The target is bacterial nitrogenase.

Target sequence: MKKIAVYGKAGIGKSTTSSNLSAALSHMGEKVMQIGCDPKRDSIATLCGRLMPTIMDQVRKFDVVDEKILSEVIFEGYNGILGCESGGPKPGTGCAGKGVNLALQLLDKFKVLERYGITFALFDVLGDVVCGGFAQPMRAGFAREIYLVTCGELLSIYQTNNIAKAVVKVNSLGVDVGVAGLINNMRGVAHEEDIVEAFAEVLGVPVIQHIPRSKLVQQAEFKGQTVIQTFPDSDQAEVYRSLARKILANDKVYIPTPTDMAHLKELVAKLDKKSA

Starting binder sequence: QSPYAAMRRAVEAAPDLSPYDLIRRLFDALFDLLIQIEDGPPDPDLLEYARALLRRLQAARRSFPEEADRALERFAGSPESARRFLAVAERIQ

Backbone model:
């Protein structure tokens, strides 16, 4: 069983990337489960065609969540891909990642990945704040192979650098985890590929895929679908299939070398000024 | 009050837990605390609380070695990673 975690800040296109990756992996013959580790519960929406109830909804509804109650929030979506959403805790009850931690504990307790015959597990994780709950997918028992979704915008690079710092911290505690690479979900920034490649060089990790900006993404999402499903013969679908082949073949991770904000600002500014 | 009082209350006020569930909570609490220890001089209150959690965890491991091994392997993903985590954590003493 291969397990990965995909991290990215809100709005970076993390769940779009994750869902198209899951769809491509399923077409390659993997039995895929995508686990949304985000309070917003929008990770599996384009696999299932709508927003789905969460594990935390069951926890709030029932005093004890047994295997049967948990199975009611494990859904089959496009091409037989399984999915679930962690959800978040009750408002005002602490770190948003606490719901992620409890959801992952329930999935582990009832051996969900094993019982459903999963061959590829994808943890789709919000990276805006890294507290203990959002670090739970990094534990060696879940996913040691971390992919960071970014783009060439300075604020996105800052946030991706902060996620890399969290990976270093968790690794420093003796946990077997690392960054396998960056996924550049492009926004159309001038010199964006060069910016993200330069940032990857600073981190000491590869860029696994540059994903071009495409109108097909929004068109598919309007239908509640992935690009793989809606536009399977498109160049954009082939980009996601290329990403899937690279990830499926990869077993290498790196301890990244994150840097300070002044260095990142200088790096982006220099490349922006190269100009054209 | 200590900035860690809420975390302390959650661990100390735990309901009747199985030995396995208690040990899992101690690992999670210790992990969350160790992540917060930044480079430079550590907050002495943070460090003292982390040492208290580690002592409780070590006592629970002596009392419930099989439950502790299961919890540690689930936490770390392998016996080797589990041993590495404990070795790092024990350096705070």

The structures and binding effects described here are all computed, and would take experiments to confirm.

The first variant makes two swaps in the binder, Ile35Phe and Glu73Val. Ile35, on helix 2, only brushes the target's Gly132, Ala135, Lys169, Val170 and Leu173, while Glu73, on helix 4, has no lasting contact. Introducing the pair is predicted to raise binding. Phe35 settles against target Lys169 and Val170, and target Arg139 picks up packing from binder Phe31 and a salt bridge from binder Asp32. Val73 stays off the interface, so better filling by the larger ring is a plausible reason, though neither swap is tested alone. Both go into the parent sequence, the design on which further swaps are made.

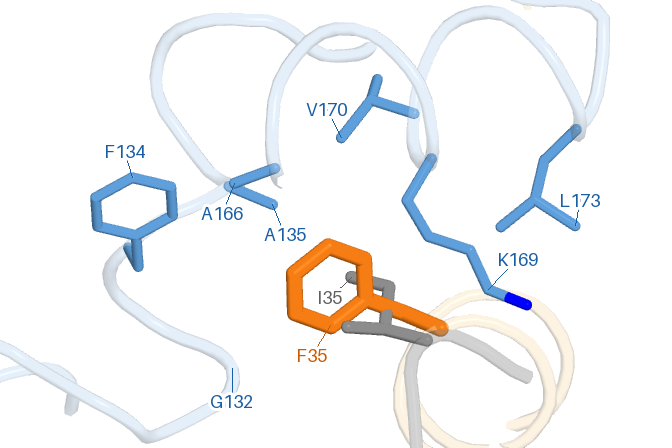
Ile35Phe beside target Lys169, Val170 and Leu173, with the old side chain in gray, the new one in orange and target residues in blue. Only one of the repeated predictions is pictured each time, with dashes for its possible hydrogen bonds; only those that persist from model to model count as bonds in the text.

Next come Ile37Gly and Arg74Ile. The backbone of Ile37, on helix 2, hydrogen-bonds to target Lys169, and Arg74, on helix 4, forms a salt bridge with target Asp108 near the like-charged Lys111. This form is expected to perform worse than the parent sequence. Both bonds disappear and the binder shifts, leaving Ile74 grazing target Ala140 and Gly141. The lost charge pair could be responsible, as could glycine's tendency to loosen a helix.

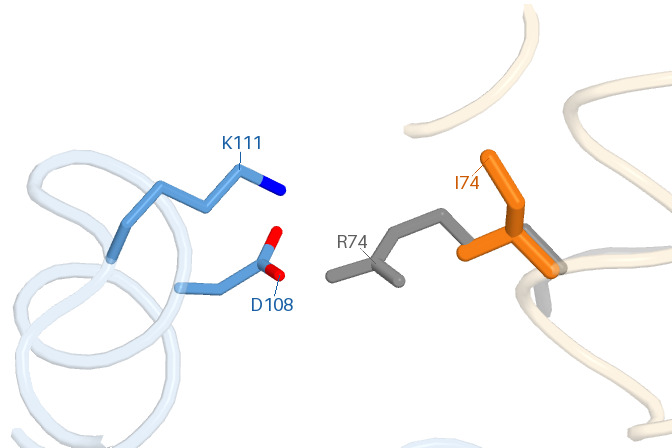
Arg74Ile with target Asp108 and Lys111.

Phe31Arg and Arg74Ala change the helix 2 ring that rests on target Arg139, Leu173 and Val175, along with the partner of target Asp108. Carrying both, the design is predicted to be a far weaker binder than the parent sequence. No reliable bound arrangement emerges. A likely problem is that Arg31 brings a positive charge to a greasy patch beside another arginine, just as the salt bridge is removed.

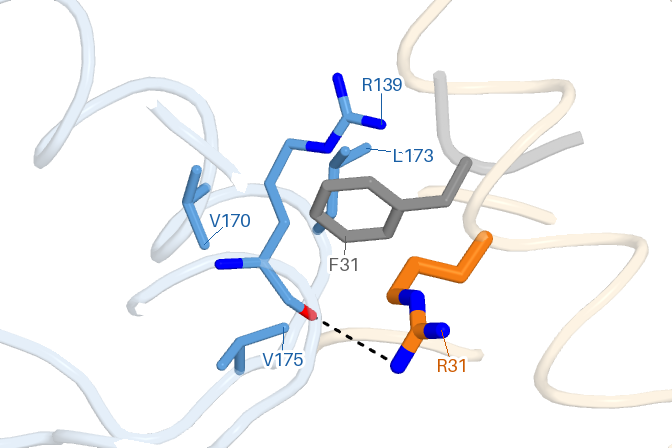
Phe31Arg with target Arg139, Val170, Leu173 and Val175.

Another variant pairs Ile37Gln with Phe85Trp. Ile37 supplies the backbone bond to target Lys169, and Phe85, on helix 5, lightly touches target Leu173 and Gly174. Relative to the parent sequence, the pair is expected to be detrimental to binding. The bigger ring gains no extra contact, and Gln37 lets go of the target. The binder moves, gaining a salt bridge from its Glu38 to target Lys169 but losing the one from its Asp28 to target Arg139, along with some Phe31 packing, apparently a poor trade.

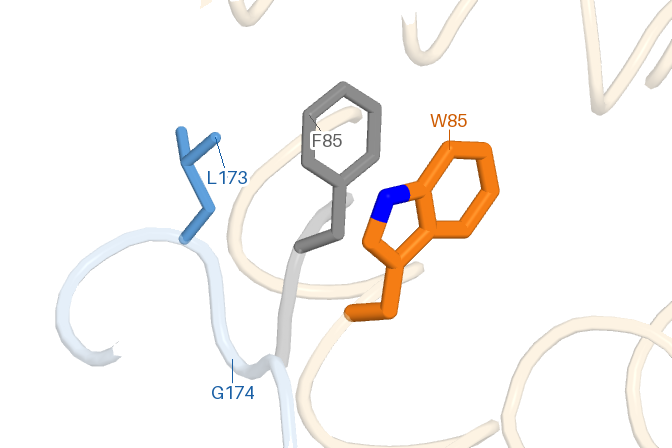
Phe85Trp with target Leu173 and Gly174.

Phe31Gln and Leu34Tyr replace two helix 2 residues that both lean on target Leu173. This variant is predicted to leave the binder much less able to bind. It cannot be placed on the target with any certainty. Polar glutamine presumably covers the hydrophobic patch poorly, and tyrosine may be too bulky for leucine's spot.

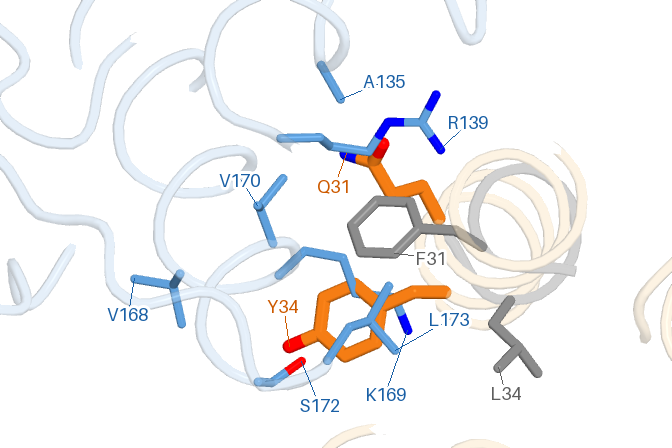
Phe31Gln and Leu34Tyr, laid onto the parent's pose, with target Arg139, Lys169, Val170 and Leu173.

Arg24Gly alters a helix 2 residue with no stable contact, and its companion Arg74Ile replaces the arginine paired with target Asp108. Introducing them is predicted to lower binding sharply. There is no trustworthy complex to inspect, but a glycine-weakened helix combined with a missing salt bridge would be a reasonable explanation.

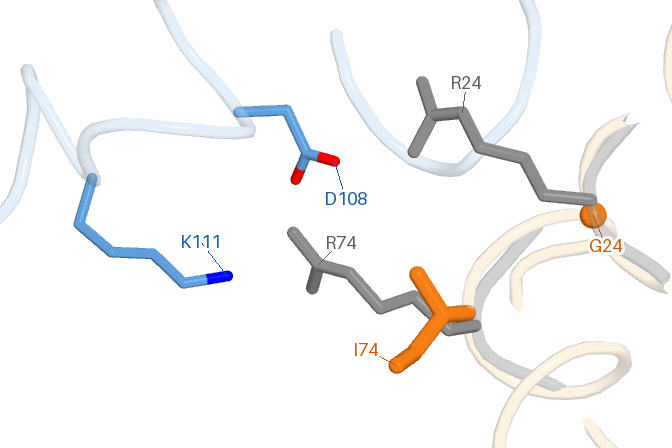
Arg74Ile and Arg24Gly, laid onto the parent's pose, with target Asp108 and Lys111.

Leu34Ala and Phe35Tyr change neighbors: Leu34 lies against target Leu173, and Phe35 against target Lys169 and Val170. In the prediction, this form performs worse than the parent sequence. Ala34 merely grazes target Lys169, while Tyr35 keeps that lysine but loses the valine. The binder repositions, and its Phe31 leaves target Arg139 and Leu173. Thinner hydrophobic coverage of this target helix may be the cost.

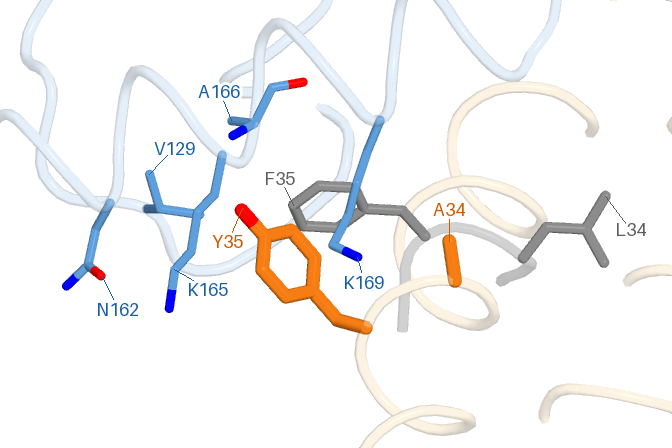
Phe35Tyr and Leu34Ala, with the old binder laid onto the new pose, near target Lys165, Ala166 and Lys169.

Asp32His and Arg74Ile each replace a salt-bridging residue, since Asp32 on helix 2 pairs with target Arg139 and Arg74 with target Asp108. With these swaps, the design is expected to be a weaker binder than the parent sequence. His32 nestles against target Gly132 and hydrogen-bonds to its backbone, while Ile74 makes only glancing contacts. These neutral interactions seem not to repay the lost charge pairs.

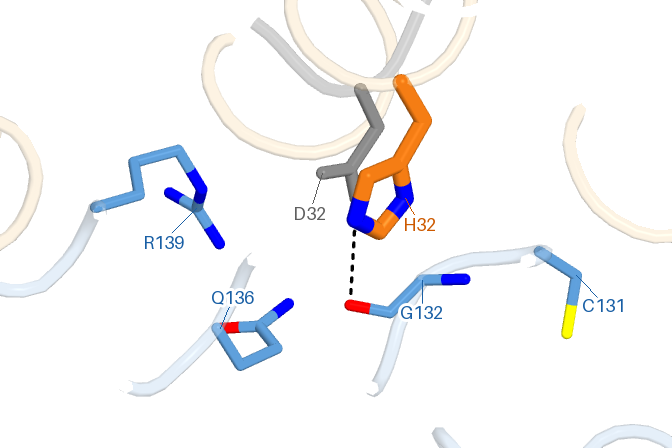
Asp32His with target Cys131, Gly132, Gln136 and Arg139.

Arg24Asp reverses a charge that has no regular partner, and Phe31Leu trims the side chain lying on target Arg139, Leu173 and Val175. As modelled, the combination is about neutral for binding. In a shifted pose, Asp24 hydrogen-bonds to target Gln105 and takes over the Arg139 salt bridge from binder Asp28 and Asp32. Leu31 meets target Lys169 and Val170, and binder Phe27 moves onto target Gln136, Val170 and Leu173. Leucine may be tolerated because it stays hydrophobic, although Asp24 could be compensating. The parent sequence is kept.

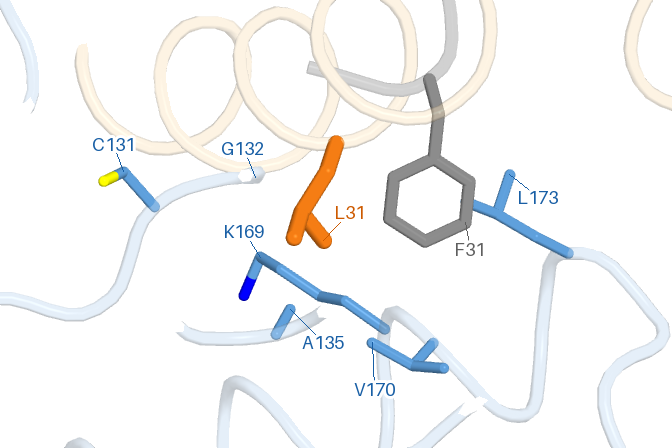
Phe31Leu, with the old binder laid onto the new pose, near target Ala135, Lys169, Val170 and Leu173.

Pro3Arg changes a helix 1 residue that is off the interface, and Phe35Thr replaces the ring on target Lys169 and Val170. The variant is predicted to leave the binder less able to bind. Arg3 finds no partner, Thr35 just skims target Lys169 and Leu173, and binder Asp32 loses its bridge to target Arg139. In this pose, threonine is probably too small to stand in for the ring.

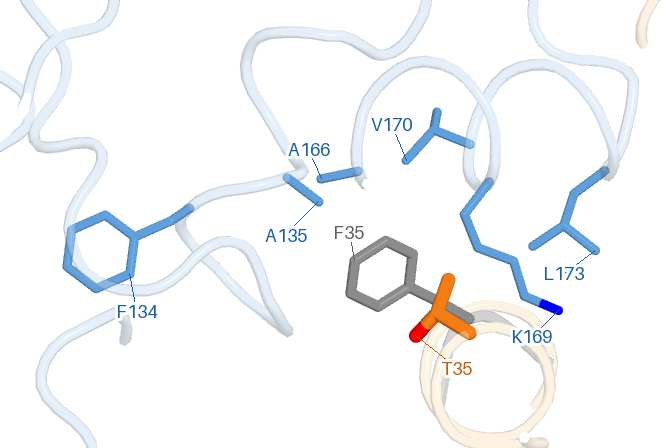
Phe35Thr with target Ala166, Lys169, Val170 and Leu173.

Ile37Asp revisits the residue whose backbone bonds to target Lys169, while Arg84His changes a helix 5 side chain resting on target Gly174. Introducing the two is expected to lower binding. His84 retains that contact, but Asp37 disengages, and the binder shifts so that its Asp28 and Phe31 leave target Arg139. Glycine, glutamine and aspartate at position 37 all accompany loss of the backbone bond, suggesting that isoleucine helps hold this stretch in place.

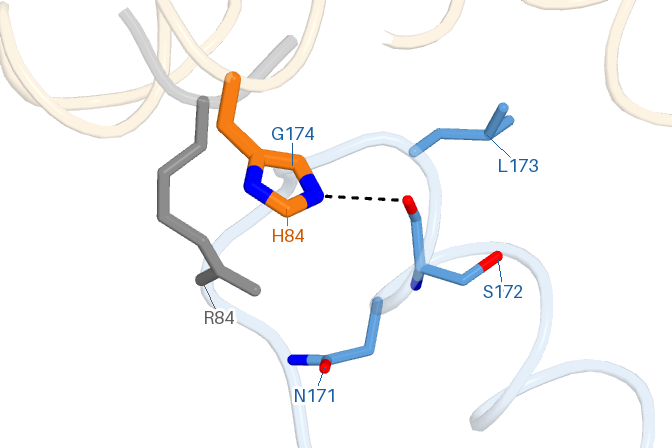
Arg84His with target Asn171, Ser172, Leu173 and Gly174.

Asp28Trp and Asp32Trp replace the helix 2 acids that both pair with target Arg139. As modelled, the double tryptophan form performs worse than the parent sequence. Trp28 spreads across target Asn101, Leu104, Gln105, Gln136, Arg139 and Phe142, and Trp32 sits on target Gly132. Much of that surface is polar, so covering it with rings is probably worth less than matching its charge.

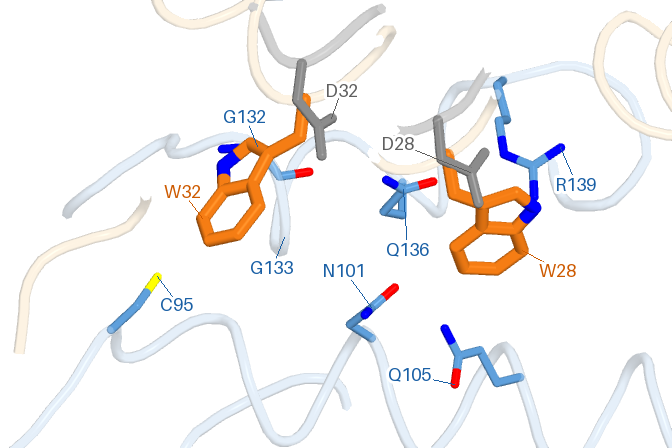
Asp28Trp and Asp32Trp with target Asn101, Gln105, Gly132, Gln136 and Arg139.

Arg24Glu comes with Val73Glu, which restores the starting residue at that position. Neither Arg24 nor Val73 consistently touches the target. Carrying both glutamates, the design is predicted to be a weaker binder than the parent sequence. Glu24 brushes target Gln105 and Glu73 stays clear. Elsewhere, binder Phe31 loses target Val175, and binder Ser81 loses its hydrogen bond to the backbone of target Gly174. Contacts at the swapped sites do not explain the result.

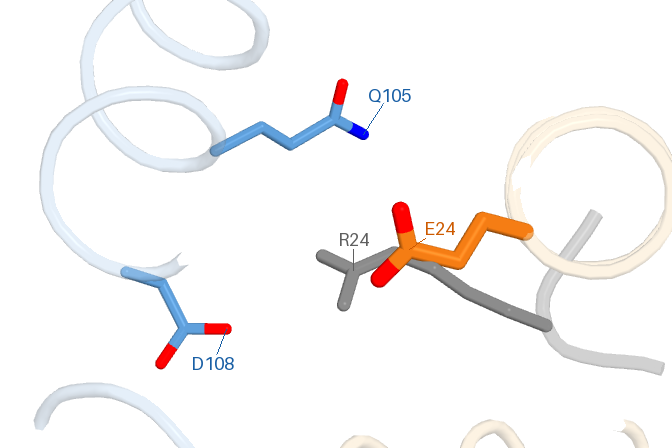
Arg24Glu with target Gln105 and Asp108.

Phe64Ser changes a loop residue with no persistent contact, and Ala76Phe enlarges a helix 4 residue that only just reaches target Val175. Relative to the parent sequence, the pair is expected to benefit binding. Phe76 now packs against that valine, while Ser64 remains off the interface. The binder shifts, bringing its Phe27 onto target Val170, Leu173 and Val175 as its Asp28 and Phe31 release target Arg139. Fuller coverage of the hydrophobic patch is a plausible cause, though the loop swap may contribute. Both join the parent sequence.

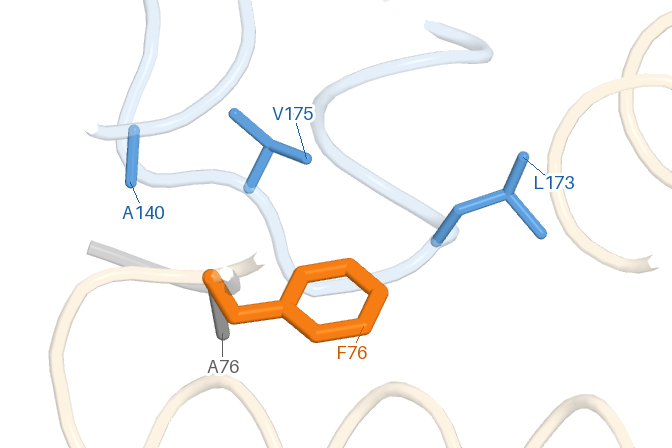
Ala76Phe with target Ala140, Leu173 and Val175.

Phe76His and Arg84Lys follow. Phe76 sits on target Val175, while Arg84 now lies against target Gly174 and hydrogen-bonds to the backbones of that residue and Asn171. As computed, this variant leaves the binder far less able to bind. His76 still meets the valine, but Lys84 loses the hydrogen bonds, and a change of pose takes binder Phe27 off the hydrophobic patch. Both swaps look conservative, yet histidine is more polar than phenylalanine and lysine lacks arginine's broad hydrogen-bonding head, and either difference could matter.

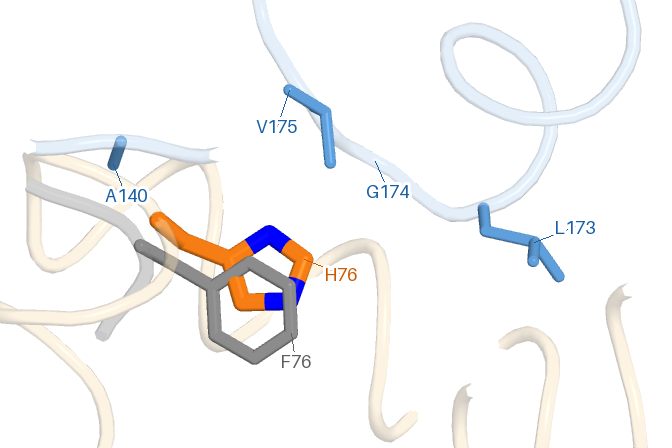
Phe76His with target Ala140, Leu173, Gly174 and Val175.

Phe35Thr returns, paired with Ser81Asn. Phe35 now rests on target Ala166 and Lys169, and Ser81, on helix 5, bonds to the backbone of target Gly174. Introducing these swaps is predicted to raise binding. Thr35 hydrogen-bonds to target Lys169, while Asn81 lies against target Gly174 and hydrogen-bonds to Asp176. Threonine made no such bond in its earlier appearance, so the changed pose may suit it better, or Asn81 may supply the gain. Both swaps are carried forward.

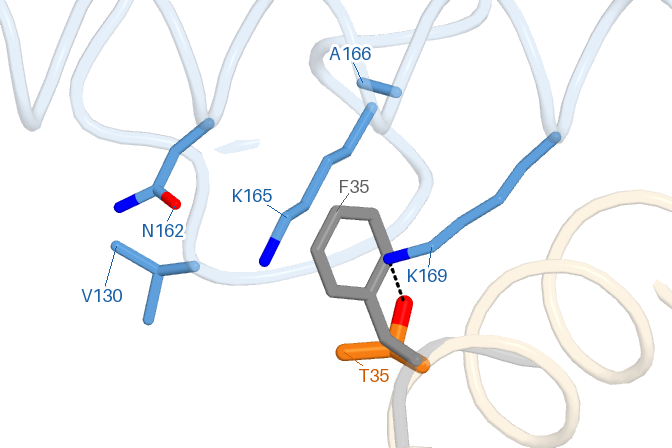
Phe35Thr with target Lys165, Ala166 and Lys169.

Thr35Tyr and Phe76Leu replace the threonine bonded to target Lys169 and the ring on target Val175. This form is expected to perform far worse than the parent sequence. Tyr35 trades the hydrogen bond for packing against target Val130 and Lys169, and Leu76 only skims target Ala140, Leu173, Gly174 and Val175. Leucine seems to lack the reach needed here, although tyrosine may share the blame.

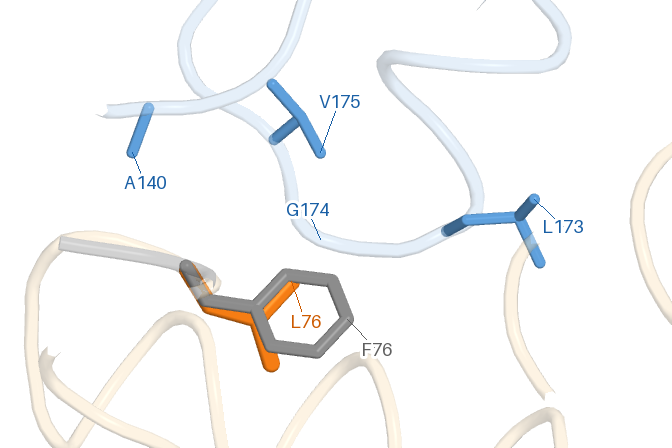
Phe76Leu with target Ala140, Leu173, Gly174 and Val175.

The best design overall carries Ile35Thr, Phe64Ser, Glu73Val, Ala76Phe and Ser81Asn. It is predicted to bind far better than the starting binder, with a confidently modelled interface.

Final binder sequence: QSPYAAMRRAVEAAPDLSPYDLIRRLFDALFDLLTQIEDGPPDPDLLEYARALLRRLQAARRSSPEEADRALVRFFGSPENARRFLAVAERIQ

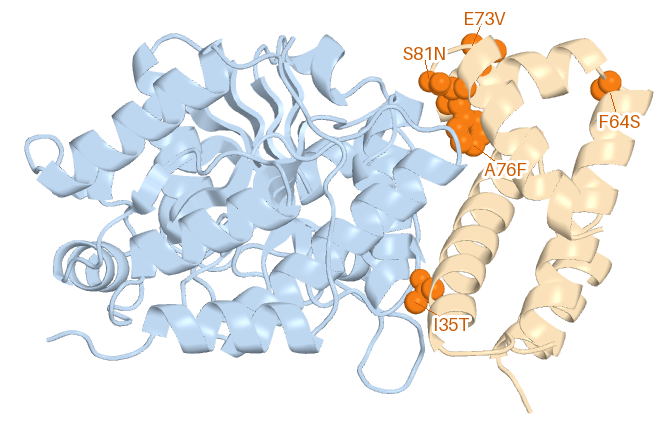
The whole final complex, with the target in pale blue, the binder in pale orange and side chains that differ from the start as orange spheres.

The predictions favor a binder that covers the target's Val170, Leu173 and Val175 with hydrophobic side chains. Binder Phe27, Leu30, Phe31 and Leu34 do this from helix 2, joined by Phe76, Phe85 and Val88. Position 31 appears to need a nonpolar residue, and position 76 does best with a large, nonpolar ring.

Around that core, they favor well-matched polar partners. Binder Arg74 pairs with target Asp108, binder Thr35 and Glu38 engage target Lys169, and binder Asn81 and Arg84 hold the target loop at Gly174 and Asp176. Binder Asp28 and Asp32 end up hydrogen-bonded to target Gln136 and Gly132, leaving target Arg139 to binder Tyr20 and Phe75. The preferred residue at position 35 seems to depend on the pose and the accompanying swaps.

Because the swaps come in pairs, the warnings about single positions are inferences. Still, predicted binding falls in every variant that removes Arg74, replaces Ile37 or Arg84, makes position 31 polar, puts tyrosine at 35, exchanges Phe76 for histidine or leucine, or adds glycine to helix 2. The predictions also argue against trading salt bridges for bulky rings, even when those rings touch more of the target.